The target is a stress-response A/B barrel domain-containing protein from Stachybotrys.

Target sequence (possibly one domain of the protein): MAVIHIVLFKFKAAVSQSHKSTFMSQLKALRMLPCVLDNLLFVGGPSITTPIEKSQGYEISLVSFHPDADALAAVTSTYLWPYKEDVVRFDFEVPEDDEEVLRGLARLWVKDTNA

Starting antibody Fv, with heavy chain (HC) and light chain (LC) each numbered sequentially: VH: QVQLTESGPGLVAPSQSLSITCTVSGFSLTIFNVHWVRQPPGKGLEWLVVISGVDVTHYNSALKSRLSISKDNSKSQVFLKMNSLQTDDTAMYYCARGNSMDYWGQGTTLTVSS VL: DIELTQSPATLSVTPGDSVSLSCRASQSIGKFLHWYQQKSHESPRLLIKYVSTLESGIPSRFSGSGSGTDFTLSINSVETEDFGMYFCQQARELELTFGGGTKLEIK

Backbone model:
Amino acid sequence: MAVIHIVLFKFKAAVSQSHKSTFMSQLKALRMLPCVLDNLLFVGGPSITTPIEKSQGYEISLVSFHPDADALAAVTSTYLWPYKEDVVRFDFEVPEDDEEVLRGLARLWVKDTNA
Amino acid sequence: QVQLTESGPGLVAPSQSLSITCTVSGFSLTIFNVHWVRQPPGKGLEWLVVISGVDVTHYNSALKSRLSISKDNSKSQVFLKMNSLQTDDTAMYYCARGNSMDYWGQGTTLTVSS
Amino acid sequence: DIELTQSPATLSVTPGDSVSLSCRASQSIGKFLHWYQQKSHESPRLLIKYVSTLESGIPSRFSGSGSGTDFTLSINSVETEDFGMYFCQQARELELTFGGGTKLEIK
Repeated sequence: MAVIHIVLFKFKAAVSQSHKSTFMSQLKALRMLPCVLDNLLFVGGPSITTPIEKSQGYEISLVSFHPDADALAAVTSTYLWPYKEDVVRFDFEVPEDDEEVLRGLARLWVKDTNA
Repeated sequence: QVQLTESGPGLVAPSQSLSITCTVSGFSLTIFNVHWVRQPPGKGLEWLVVISGVDVTHYNSALKSRLSISKDNSKSQVFLKMNSLQTDDTAMYYCARGNSMDYWGQGTTLTVSS
Repeated sequence: DIELTQSPATLSVTPGDSVSLSCRASQSIGKFLHWYQQKSHESPRLLIKYVSTLESGIPSRFSGSGSGTDFTLSINSVETEDFGMYFCQQARELELTFGGGTKLEIK
């Protein structure tokens, strides 16, 4: 069963934008790890949520896809961030009937190059 | 359309250096990692090195002292350099994209001979 | 290093036969295994990723199974375009490694 890993990061008040940019680059470096399914690892921020208060101060997100739970454990053991205030994690197995949706996502940027 | 194309010198004398280029199109080098893999004539595949979208690298440990990888994102090019060539470095050299190596170039032949 | 042992080294068959190719890992790699096909004078082509997920455009006569240390590529009713080399590759850890290959040839 493929696993989806979702992490939201909230930073201490003193953290500079350059430290946050470095952290985003460090998270993107995880994309090439073999435990990441088809390079499917997204790092995003700032939040575009309206009203912004619903983001509850979380500024950076990571969403990644893994072939199984053991692959997820390999990713989570490789990163740490000394400047974060708080982290929210939510991991789940992709339901069997949704796996075709996931495979379609993996093809999107290849398909765009045929236009 | 995703495409990778290798180019290199073809014939090189022993003890010299290899410099080969992988030119890519249809995807961003800032997103996808690129691997180099070689295949000696009539033999199997040997993984050499990977560079990530954010320039993190990992090398085959047996060859690490002789290999370097770099890239130019604006030119869509990945560069492989290998020093101190010997005749057993004779092989087809491929570049390939991504964690599952879903796209490969046609390869470029290197012959190391006096 | 994680070693992959492929067997048999050569498999001679008649078109229409069904075949199985074996790949064995020296330690557990979970489902981190890919299969590639390489025809004469061509580059490797990804067939199957993560043991059993068929790459887009690969015929359904190809299938993969296994986990841990023992893996199988199956071809149901071999066609003439299927002859060539087949390689497994572990994707559990960097440094990546390939098996030695199985040659599928016409009997």

Every structure and outcome here is computed, with a model's score, not an assay, deciding each comparison.

The first mutant combines HC Gly26 to Glu with HC Ser100 to Trp, and it underperforms the starting design in silico by a wide margin. Gly26 in CDR-H1 has no lasting target contact, while Ser100 in CDR-H3 just grazes target Asp38. The mutant cannot be placed reliably on the target. An indole may be too bulky beside Asp38, but the two mutations are not separated.

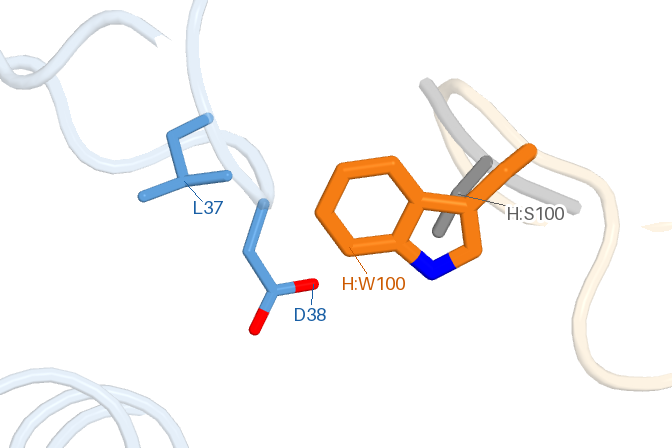
HC Ser100 to Trp near target Leu37 and Asp38, with the old side chain gray, the new one orange and target residues blue. Here and below, any dashes link polar atoms that lie close in one sampled model; only those that persist from model to model count as bonds in the text.

Changing HC Tyr103 to His leaves the score essentially level. Neither ring holds a contact with the target from this CDR-H3 position. HC His58 picks up a contact with target Met32, to no evident benefit, and the starting design remains the current lead.

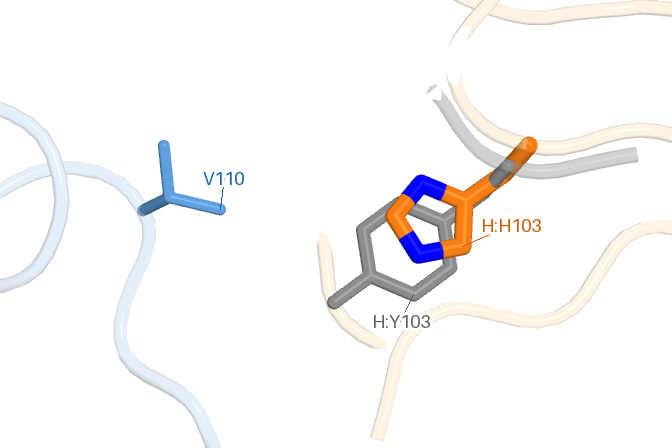
HC Tyr103 to His, shown with target Val110.

HC Phe32 to Tyr together with HC Val56 to Phe is far inferior by the score. In the current lead, Phe32 in CDR-H1 rests against target Asn39, and Val56 in CDR-H2 against target Met32. Both replacements are larger, and the mutant has no dependable binding mode. Crowding at either site is plausible.

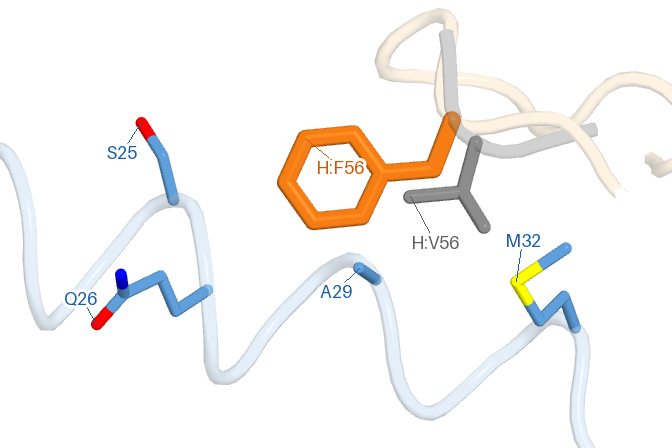
HC Val56 to Phe, shown with target Ser25, Gln26, Ala29 and Met32.

With HC Asn33 to Asp, the design outperforms the current lead in silico and replaces it. Both side chains lie against target Met32 and hydrogen-bond to target Asn39, so the differences appear around them. HC Asn99 trades hydrogen bonds to the target's Arg31 backbone and Asn39 side chain for one to the Asn39 backbone. HC Val56 reaches target Ala29, and LC Leu96 meets target Pro34 as LC Phe32 leaves it. A carboxylate is a good partner for an amide, but the contacts do not establish why it helps.

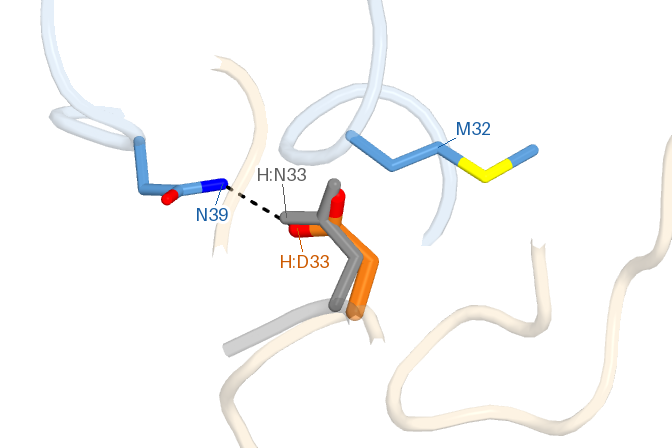
HC Asn33 to Asp beside target Met32 and Asn39.

Pairing HC Ser52 to Tyr with LC Phe32 to Asp gives a markedly inferior score. Ser52 in CDR-H2 sits against target Met32, and Phe32 in CDR-L1 covers target Cys35, Pro67 and Ala71. No trustworthy complex emerges for the mutant. Tyrosine may overfill the first site, and aspartate puts a charge on a nonpolar patch at the second, so either could be responsible.

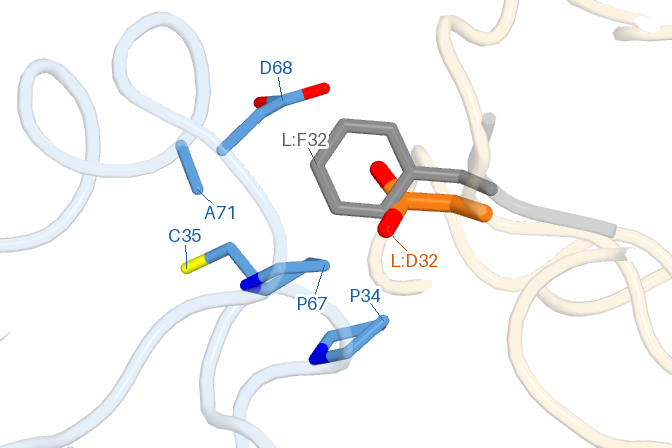
LC Phe32 to Asp, with the mutant laid onto the earlier pose, near target Pro34, Cys35, Pro67, Asp68 and Ala71.

HC Gly26 to His performs on a par with the current lead and is not kept. Where glycine has no stable partner, histidine reaches Asn114 at the target's C-terminus. A lone contact with a possibly mobile chain end seems to count for little.

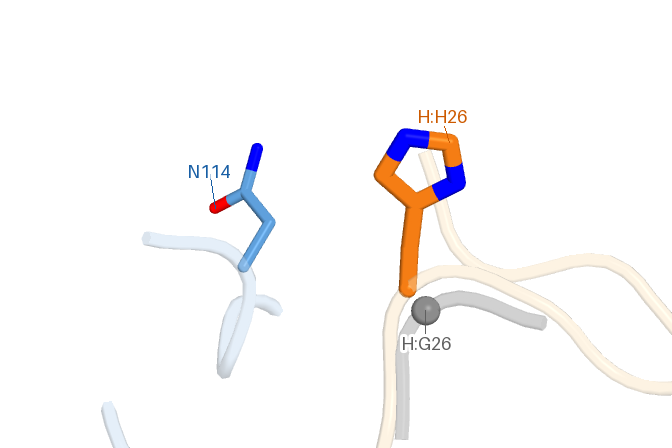
HC Gly26 to His beside target Asn114.

The mutant carrying HC Val50 to Glu and LC Ser56 to Arg underperforms severely in silico. Val50 in CDR-H2 gives target Met32 a hydrophobic neighbor, whereas Ser56 in CDR-L2 makes no regular target contact. The mutant's placement is uncertain. Burying a carboxylate against methionine is the likelier cause, though the arginine is not tested alone.

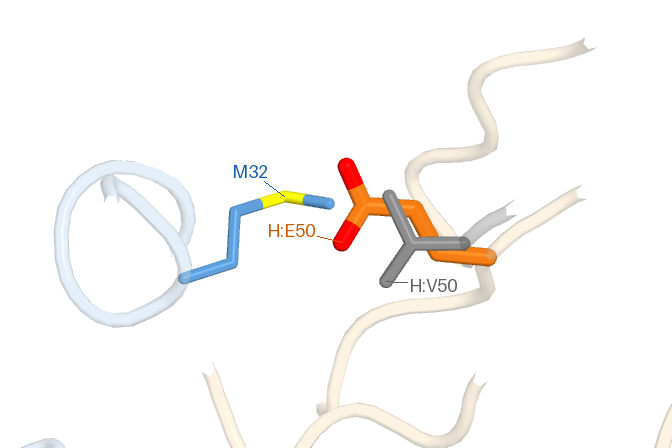
HC Val50 to Glu beside target Met32.

HC Asp33 to Pro plus HC Tyr103 to Asp makes no appreciable difference to the score, and the current lead stands. Proline keeps the contact with target Met32 but cannot make the hydrogen bond to target Asn39. Position 103 stays out of contact, and LC Leu94 gains a contact with Met32. The hydrogen bond from position 33 thus looks dispensable in this combination, perhaps offset by nonpolar packing.

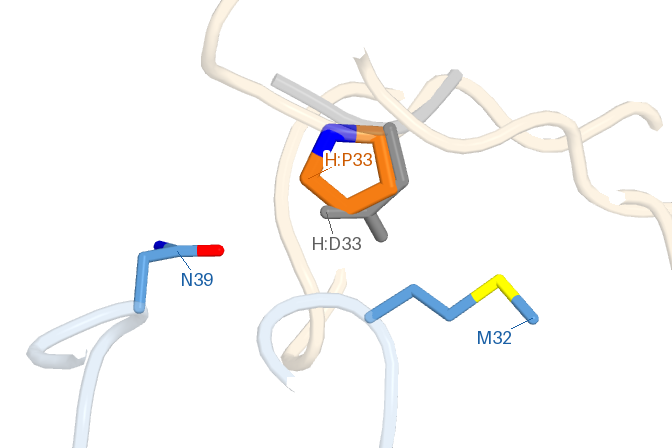
HC Asp33 to Pro beside target Met32 and Asn39.

For LC Glu93 to Thr, the score is again about even, and the mutation is dropped. Either residue only brushes target Pro34 from CDR-L3. Elsewhere, HC Ile31 gains contacts with target Arg31 and Trp109, and LC Ala91 with Pro34. HC Asn99 loses its bond to the target Asn39 backbone, LC Phe32 leaves target Pro67, and LC Leu94 leaves Pro34. These shifts may simply cancel.

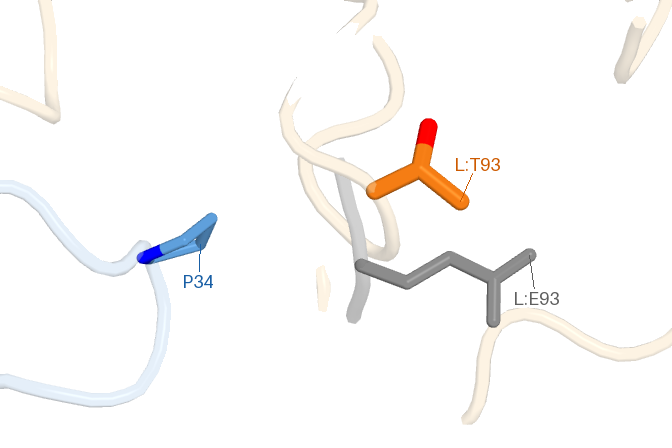
LC Glu93 to Thr beside target Pro34.

Combining HC Phe32 to Ser with LC Ser56 to Gln proves much inferior by the score. The mutation at HC 32 removes the ring lying against target Asn39, while LC 56 has no established contact to lose. No credible pose is found. Serine may supply too little nonpolar surface, although the glutamine cannot be ruled out.

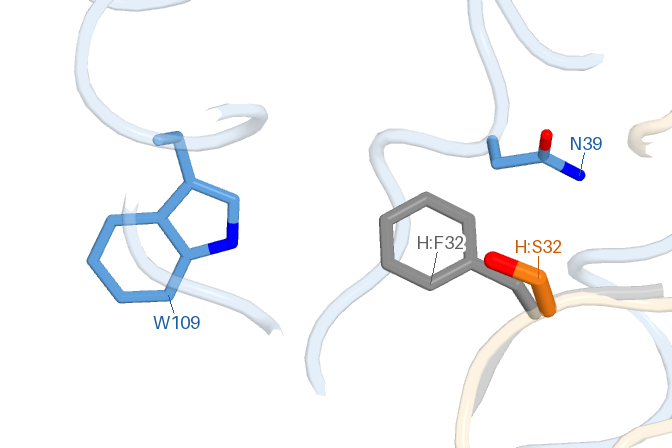
HC Phe32 to Ser, shown with target Asn39 and Trp109.

HC Gly98 to Phe with LC Ala91 to Ser also underperforms heavily in silico. Gly98 in CDR-H3 skims target Asn39, and Ala91 in CDR-L3 lightly meets target Pro34 and Cys35. The mutant does not dock convincingly. Gly98 directly precedes HC Asn99, which makes several hydrogen bonds to the target, so a large ring could displace it. The serine also adds polarity beside a nonpolar surface.

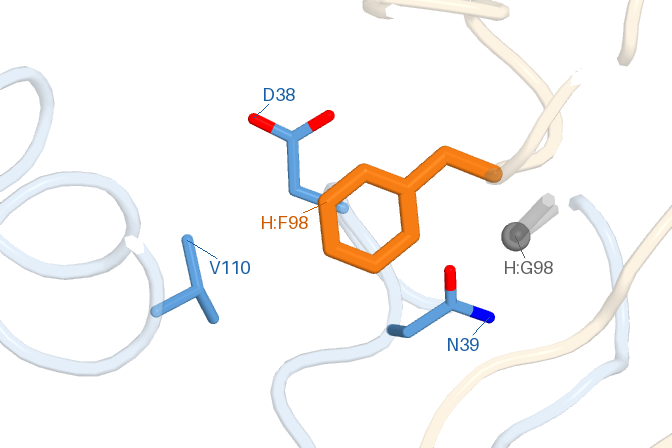
HC Gly98 to Phe, shown with target Asp38, Asn39 and Val110.

The single mutation LC Phe32 to Leu is superior by the score, and this mutant becomes the current lead. Leucine covers the same target residues as phenylalanine: Cys35, Pro67 and Ala71. In addition, LC Tyr50 hydrogen-bonds to the backbone of target Asp38, and LC Leu94 contacts target Met32. The patch evidently needs no aromatic ring, and a smaller hydrophobic group may let the light chain settle more closely.

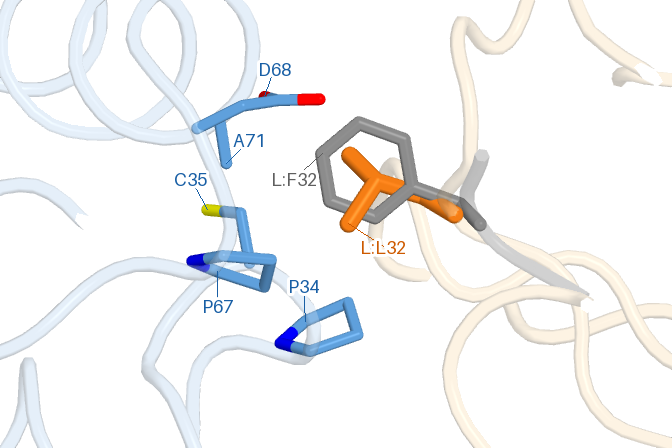
LC Phe32 to Leu, shown with target Pro34, Cys35, Pro67, Asp68 and Ala71.

A mutant with HC Gly98 to Ile and LC Tyr50 to Glu scores far below the current lead. Gly98 is only in light contact with target Asn39, but Tyr50 in CDR-L2 hydrogen-bonds to the backbone of target Val36 and Asp38 and leans on target Leu37 and Pro67. The mutant yields no reliable complex. Glutamate gives up the ring and the hydroxyl donor and brings negative charge near Asp38, while isoleucine may crowd CDR-H3.

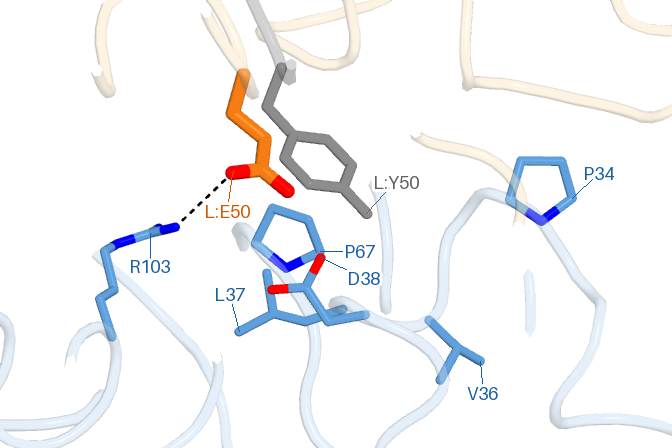
LC Tyr50 to Glu, shown with target Pro34, Val36, Leu37, Asp38, Pro67 and Arg103.

HC Asp33 to Asn, which restores the starting residue, underperforms in silico. The contact with target Met32 and the hydrogen bond to target Asn39 persist, but HC Asn99 returns to its original bonding pattern. HC Ile31 also loses a backbone hydrogen bond to target Arg31, and LC Leu94 leaves Met32. Aspartate is thus preferred over asparagine in two backgrounds, possibly through its effect on neighboring residues, and it stays.

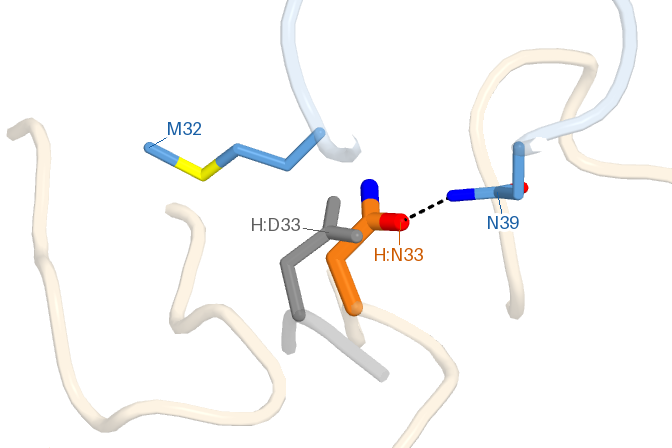
HC Asp33 to Asn beside target Met32 and Asn39.

On its own, HC Ser52 to Lys is greatly inferior by the score. Serine sits against target Met32, whereas the mutant adopts a different pose in which lysine merely grazes target Asp38. The original site probably cannot accommodate a long, charged side chain. Together with the earlier tyrosine mutant, this suggests that space at position 52 is limited.

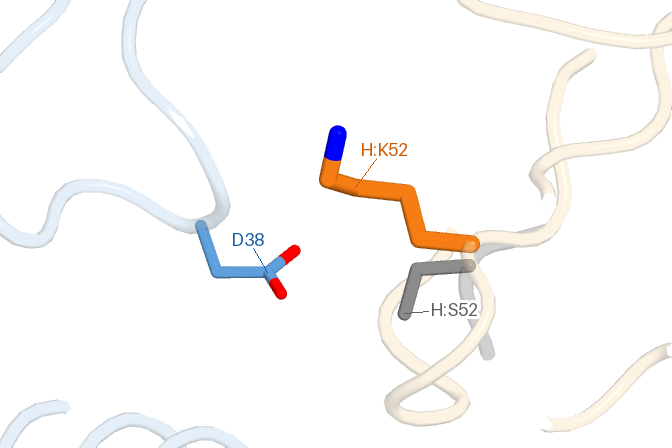
HC Ser52 to Lys, with the old binder laid onto the new pose, near target Asp38.

HC Phe32 to Ile together with HC Ser52 to Gly outperforms the current lead in silico, and both mutations are carried forward. Isoleucine keeps the contact with target Asn39, while glycine retains only a faint one with target Met32. HC Ile31 now lies against target Arg31, and LC Leu94 loses Met32. Trimming both side chains may let the heavy-chain loops seat better, but neither mutation can be credited alone.

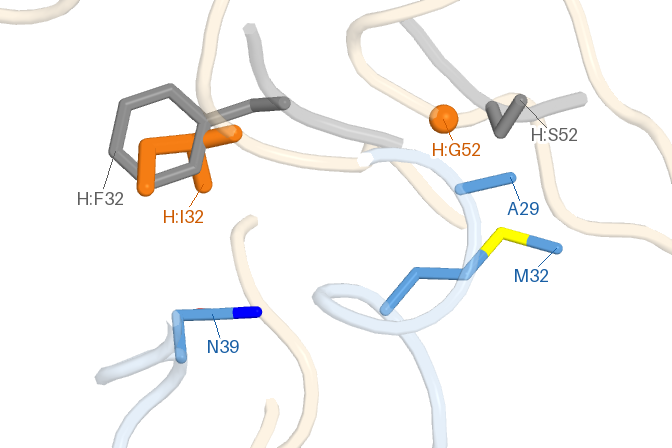
HC Phe32 to Ile and HC Ser52 to Gly, shown with target Ala29, Met32 and Asn39.

The combination of HC Gly26 to His and HC Val56 to Asn is superior by the score and takes over as the current lead. Gly26 only brushes target Lys111. His26 forms a backbone-to-backbone hydrogen bond with it, contacts target Thr113 and makes a backbone hydrogen bond with target Asn114. Asn56 keeps valine's contacts with target Ala29 and Met32 and adds a hydrogen bond to the Ala29 backbone. Histidine alone was neutral in an earlier background, so the gain could come from the asparagine, the fuller engagement of the target's tail, or both.

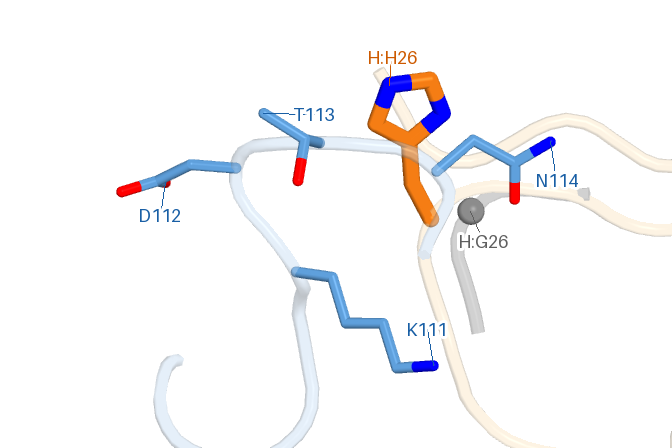
HC Gly26 to His, shown with target Lys111, Asp112, Thr113 and Asn114.

This mutant is the best design overall. It far outperforms the starting design in silico, and its interface is predicted with confidence. It carries HC Gly26 to His, Phe32 to Ile, Asn33 to Asp, Ser52 to Gly and Val56 to Asn, along with LC Phe32 to Leu.

Final sequence: VH: QVQLTESGPGLVAPSQSLSITCTVSHFSLTIIDVHWVRQPPGKGLEWLVVIGGVDNTHYNSALKSRLSISKDNSKSQVFLKMNSLQTDDTAMYYCARGNSMDYWGQGTTLTVSS VL: DIELTQSPATLSVTPGDSVSLSCRASQSIGKLLHWYQQKSHESPRLLIKYVSTLESGIPSRFSGSGSGTDFTLSINSVETEDFGMYFCQQARELELTFGGGTKLEIK

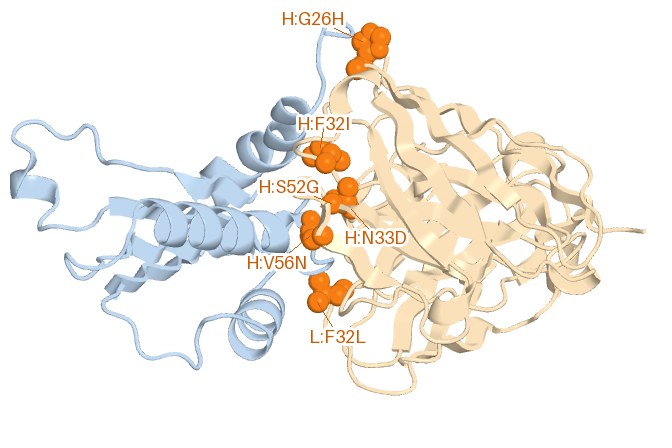
The whole final complex, with the target pale blue, the binder pale orange and the side chains that differ from the start as orange spheres.

The predictions favor a binder centered on the target's stretch from Lys28 to Asn39. Target Met32 is best surrounded by compact side chains: Asp at HC 33, Val at HC 50, Gly or Ser at HC 52, and Asn or Val at HC 56. HC Asn99, never mutated, hydrogen-bonds to the backbone of target Leu33, Val36 and Asn39, and LC Lys49, also untested, forms a salt bridge with target Asp38.

The target's nonpolar patch of Cys35, Pro67 and Ala71 favors leucine over phenylalanine at LC 32, and LC Leu94 and Leu96 cover target Pro34. Tyrosine at LC 50 suits target Leu37 and Pro67 while bonding to the Asp38 backbone. HC Ile31 and Ile32 supply hydrophobic contact with target Trp109, and HC His26 engages the tail, though their individual contributions are unknown. HC 103 and LC 93 tolerate the changes tried.

The predictions argue most directly against lysine at HC 52 and asparagine in place of HC Asp33. With less certainty, because the evidence comes from paired mutations, they also disfavor added bulk at HC 52, 56, 98 and 100, serine or tyrosine at HC 32, and acidic side chains at HC 50, LC 32 and LC 50.